Designing a minibinder against nicotinamide-nucleotide amidase

The target is nicotinamide-nucleotide amidase from Pedobacter.

Target sequence: MISVTRIASFNNFLRDKGLTLICAESITAGLLSSTIASVSGASAILKGSIVTYDATVKTKVLGVDAQIIAAYTAESKETTFAMCAGLRSLYPDASIAVAVTGVASLPTTDYVIDKEVGQIYVSIWYQTFHHFETVIKPDKTDDQRNEIREKTVAFILDKIEAVVRDA

Starting binder sequence: SDERRERFRRRFRQAREIRQQIRNLARQLIELLRELNDDDDDDDDGRRRRRRRRRVMPSIQIALGVLRPLISRLRRVMFEHSSD

In silico complex, binder last:
Amino acid sequence: MISVTRIASFNNFLRDKGLTLICAESITAGLLSSTIASVSGASAILKGSIVTYDATVKTKVLGVDAQIIAAYTAESKETTFAMCAGLRSLYPDASIAVAVTGVASLPTTDYVIDKEVGQIYVSIWYQTFHHFETVIKPDKTDDQRNEIREKTVAFILDKIEAVVRDA
Amino acid sequence: SDERRERFRRRFRQAREIRQQIRNLARQLIELLRELNDDDDDDDDGRRRRRRRRRVMPSIQIALGVLRPLISRLRRVMFEHSSD
Repeated sequence: MISVTRIASFNNFLRDKGLTLICAESITAGLLSSTIASVSGASAILKGSIVTYDATVKTKVLGVDAQIIAAYTAESKETTFAMCAGLRSLYPDASIAVAVTGVASLPTTDYVIDKEVGQIYVSIWYQTFHHFETVIKPDKTDDQRNEIREKTVAFILDKIEAVVRDA
Repeated sequence: SDERRERFRRRFRQAREIRQQIRNLARQLIELLRELNDDDDDDDDGRRRRRRRRRVMPSIQIALGVLRPLISRLRRVMFEHSSD
């Protein structure tokens, strides 16, 4: 779990710079925004989050064309970029937009696998688009989905700060 | 017929939506290309240019990858038909 001190550090970092954040969450399914909101003062920086868990929600709410998802899957750098671009179109007033997808588990044993469990894609818009990806290797034997989701949130907070520092 | 007119209106709305998405993405791509070609170099050691390219090129490549299926779909909606 991310410590209250780490969350407060992130929230203060954005607040002190006058920056605001809007989120589009697939794999984290609200955990990113919930984590940020768990520390007082979040209202100064967090505008909100749209949970686009099912592929059709990405299309209907964020305008991600179904052909992008058909070409690249819902868990891909292209879908994640399109989610972030759609989020920017919906809510252009936020300083920072972030979108995240990833693979928390495989759906079948006979599925042709071109992705790894723990594969995470993040698109961050701050002044321009930034792309990040990683593979999270869970340490636990029982609850790997939530370990991956929690570590994804930590990864996102680190990358948002890096993007803002390097501007 | 009413069915034929409704199919036409549906295709027209789809084409309009796809064109809007392409325009939005083209705007984002233009911004990325401007960032890549920024000549604001105070130091001519090539490190700033390489860092900027490493930062911006992946987003340009992703944006182009997103454009391709949108253009394919627009072409299909406007000009191509099923084999019936």

The structures and binding effects described here, however believable, are predictions and not measurements.

1. Q: What does V66->L do in the binder's second helix? A: Computed binding goes down sharply. V66 rests against the target's I68 and E78, whereas the leucine variant has no reliable placement on the target. Leucine is also hydrophobic but reaches farther, so space may be tight here. The starting design remains the reference, the best so far and the basis for the next mutation.

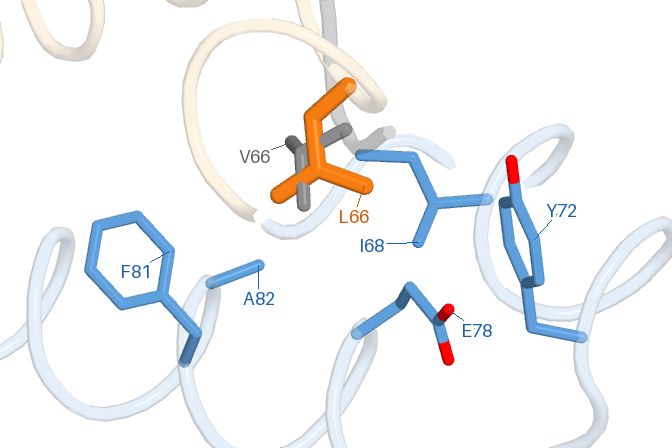
V66->L, with the old side chain in gray, the new one in orange, and target residues including I68, E78 and F81 in blue. These views use one predicted model apiece and draw its polar contacts as dashes; a bond that most other predictions lack is treated as absent in the text.

2. Q: How does L70->V fare, one turn along the same helix? A: Computed binding holds steady, and the reference stays. Valine touches the target's D65 and I68 just as leucine does, so a smaller hydrophobic group seems sufficient. Elsewhere, binder Q21 meets target D65, while binder L25 leaves target F81.

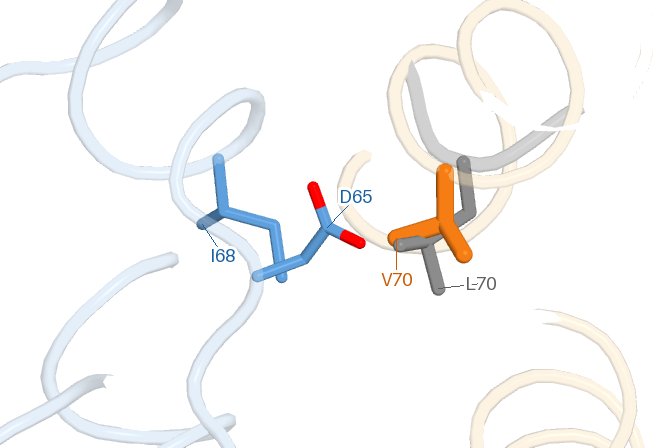
L70->V beside target D65 and I68.

3. Q: What follows from R73->L, farther along the second helix? A: Computed binding goes down a long way, and the mutation is dropped. R73 lies against the target's D65 and Q67 and forms a salt bridge with D65. Leucine offers these polar partners neither charge nor hydrogen bonds, which may be why the variant cannot be positioned with confidence.

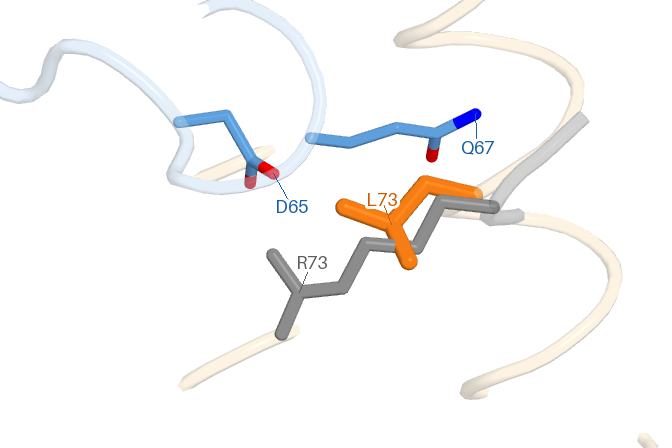
R73->L beside target D65 and Q67.

4. Q: What about I62->W, also in the second helix? A: Down goes computed binding, by a wide margin, so I62 stays. Isoleucine sits among the target's K77, E78, F81 and H131. With tryptophan the binding arrangement becomes uncertain, plausibly because its large ring system does not fit that space.

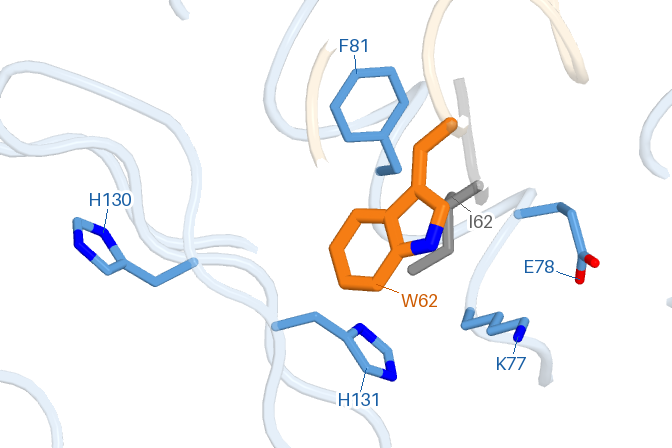
I62->W among target K77, E78, F81, H130 and H131.

5. Q: And I62->P, at the same position? A: Computed binding again goes down steeply, leaving the reference as it is. No dependable arrangement replaces isoleucine's packing around target F81 and H131. Proline has a different shape and lacks the backbone NH that a helix uses for hydrogen bonding, so it may disturb both the packing and the helix.

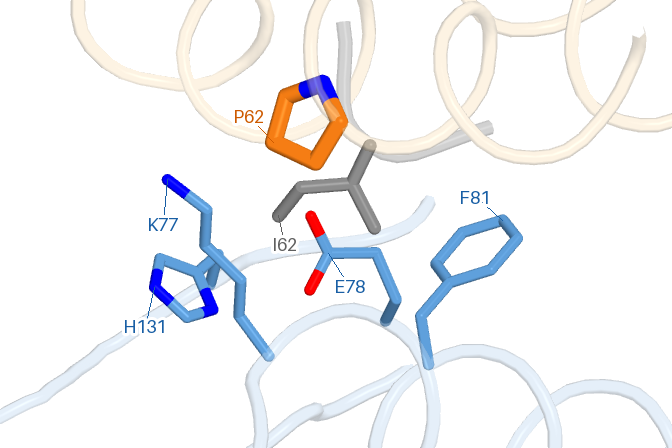
I62->P, with the variant laid onto the earlier design's pose, near target K77, E78, F81 and H131.

6. Q: Where does L70->N take the design? A: Computed binding goes down, and L70 is retained. Leucine touches target D65 and I68, while the asparagine variant has no clear position on the target. Since valine is tolerated here, the likely difficulty is a polar amide facing the hydrophobic I68.

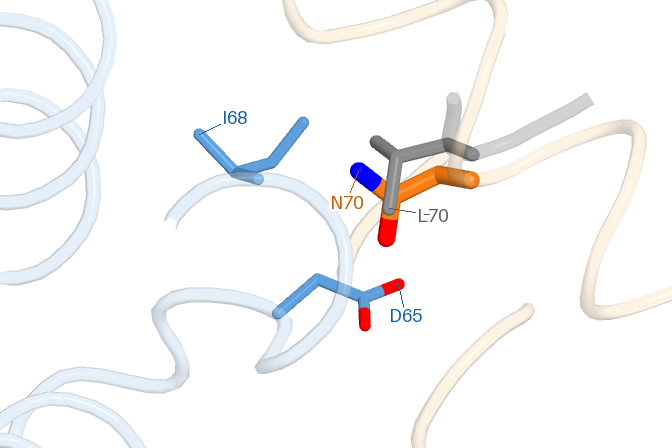
L70->N next to target D65 and I68.

7. Q: Does N37->R, in the first helix, make a difference? A: Computed binding is essentially unchanged, and the mutation is not kept. Neither side chain makes lasting contact with the target, so the added charge apparently finds no partner. Binder P58 does pick up a contact with target H131, without evident benefit.

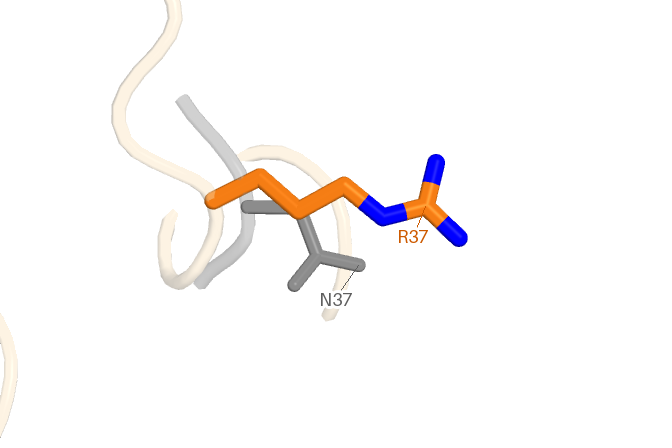
N37->R, with no target residue close enough to be drawn.

8. Q: What happens with Q28->L, also in the first helix? A: Computed binding goes up, and this variant becomes the reference. Glutamine touches the target's F129, whereas leucine reaches both F81 and F129. A hydrophobic side chain probably suits these aromatic rings better than an amide does. Other packing shifts too: binder V66 gains target F81, while binder S59, I62 and A63 ease away from target F129, E78 and F81, respectively.

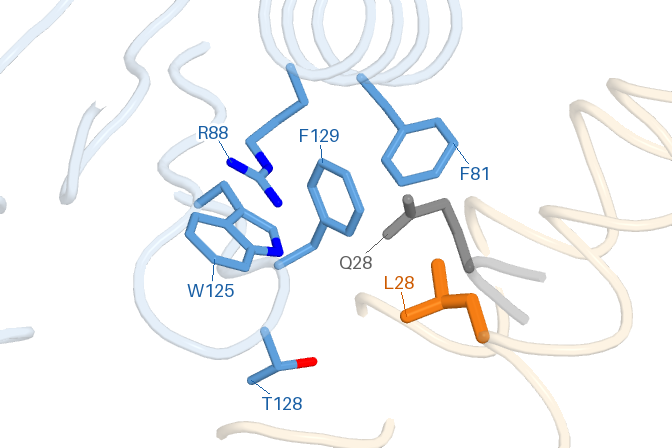
Q28->L with target F81, R88, W125, T128 and F129.

9. Q: How does the design respond to P58->R in the second helix? A: Computed binding goes up, so R58 joins L28 in the reference. Proline has no persistent target contact, but arginine lies against the target's H131 and forms a salt bridge with its E133. These contacts may help, and removing proline may also steady the helix; this trial cannot separate the effects.

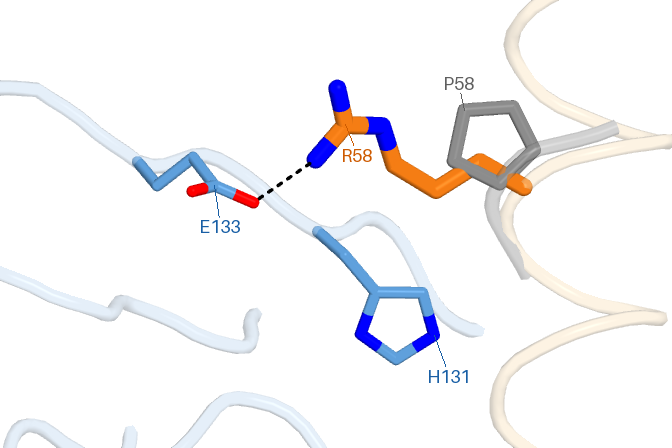
P58->R beside target H131 and E133.

10. Q: What does R73->H do? A: With histidine, computed binding goes up, and H73 enters the reference. Arginine's salt bridge to target D65 gives way to a hydrogen bond, and the ring sits against both D65 and Q67. Taken with the leucine result, this suggests that a polar partner for D65 matters more than a long, charged side chain.

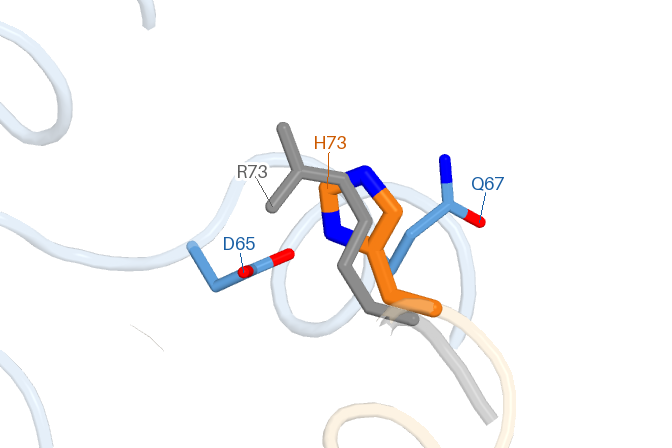
R73->H next to target D65 and Q67.

11. Q: What comes of Q21->Y in the first helix? A: Computed binding goes down, so Q21 stays. Glutamine donates a hydrogen bond to the backbone of target G63, while tyrosine only grazes the target's G63, I68 and A82. Such light contact apparently does not repay the lost bond.

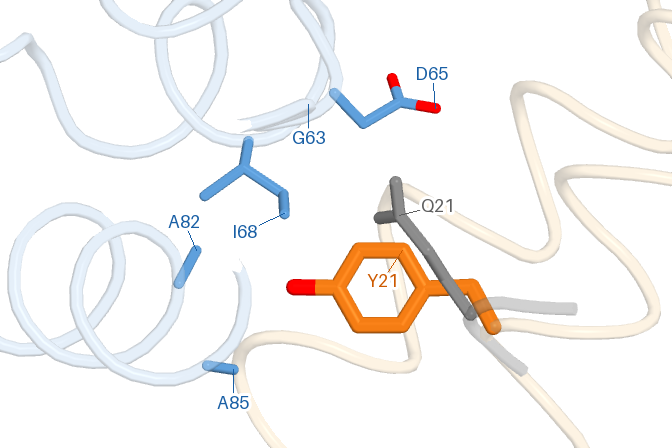
Q21->Y near target G63, D65, I68, A82 and A85.

12. Q: How does R58->H compare with the reference? A: Computed binding stays level, and R58 is retained. Both side chains lean on target H131, and arginine's salt bridge to target E133 is already absent from the current reference. The earlier gain at this position may therefore owe more to touching H131, or to losing proline, than to charge.

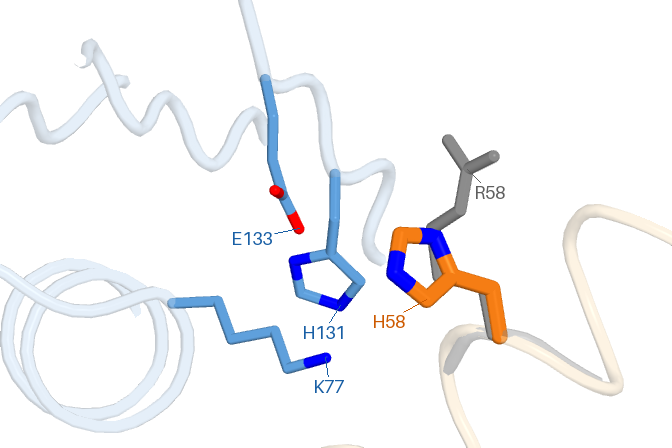
R58->H with target K77, H131 and E133.

13. Q: What is the effect of D43->G in the binder's loop? A: Computed binding hardly moves, and the reference stands. Glycine removes a negative charge and allows more backbone freedom, but neither residue engages the target consistently, which probably explains the indifference.

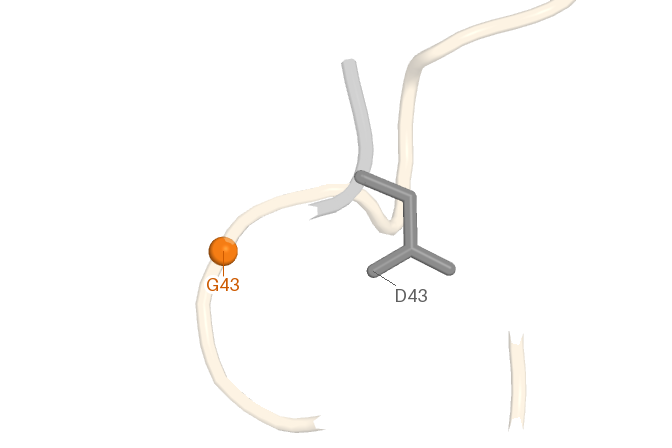
D43->G, with the old binder laid onto the new pose and no target residue near enough to be drawn.

14. Q: What does I62->F bring? A: Computed binding goes down heavily, and isoleucine stays. Both side chains touch the target's K77, F81 and H131. Binder R55 and S59 gain hydrogen bonds to target H130 and H131, respectively, and binder A63 regains target F81. Meanwhile, binder L25 loses target F81 and binder P69 loses target Y72. The contacts alone do not explain so large a fall, though the bulkier ring may shift how the helices sit.

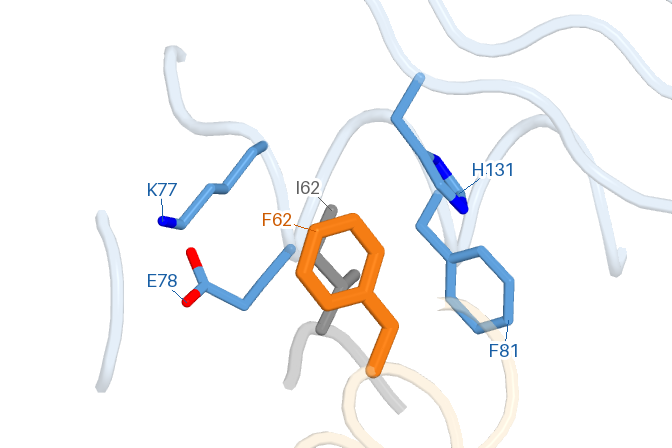
I62->F among target K77, E78, F81 and H131.

15. Q: What about A63->T, at the neighbouring position? A: Computed binding is much the same, so the reference keeps A63. Alanine and threonine each only brush target F81, and the extra bulk and hydroxyl seem to add nothing useful.

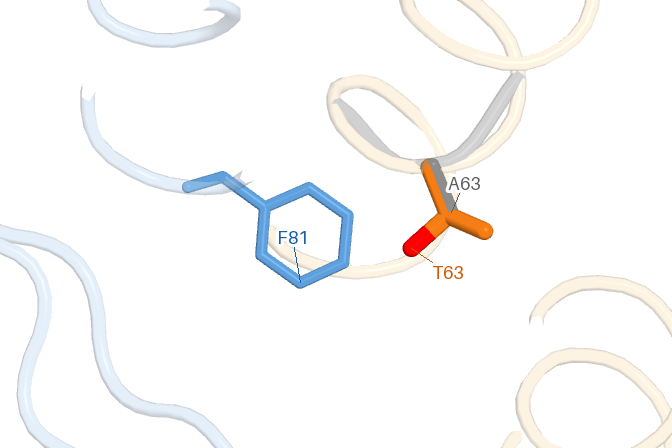
A63->T beside target F81.

The best design overall carries Q28->L + P58->R + R73->H, and its computed binding is far above that of the start, with a confidently predicted interface.

Final binder sequence: SDERRERFRRRFRQAREIRQQIRNLARLLIELLRELNDDDDDDDDGRRRRRRRRRVMRSIQIALGVLRPLISHLRRVMFEHSSD

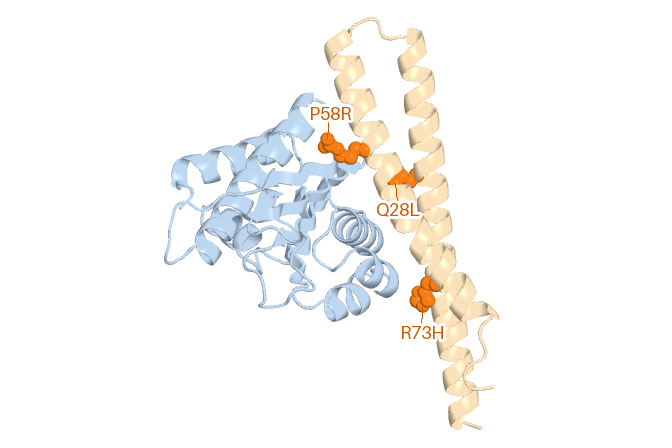
The whole final complex, with the target in pale blue, the binder in pale orange and the side chains that differ from the start as orange spheres.

For this target, the predictions favor a hydrophobic centre built from aliphatic side chains of closely matched size. Binder L25, L28, I62 and V66 gather around target F81, with L28 also covering target F129. Binder V66, P69 and L70 cover target I68, and position 70 accepts valine as well as leucine.

Around that centre, the predictions favor polar partners: glutamine at binder position 21 for the backbone of target G63, histidine at 73 for target D65, and arginine or histidine in place of proline at 58, beside target H131. Binder S59, G65 and R76 add modelled hydrogen bonds to the target's F129 backbone, Y72 and Q67, respectively, although no trial mutates them. The binder substitutions to avoid are aromatic rings or proline at 62, leucine at 66 or 73, asparagine at 70 and tyrosine at 21.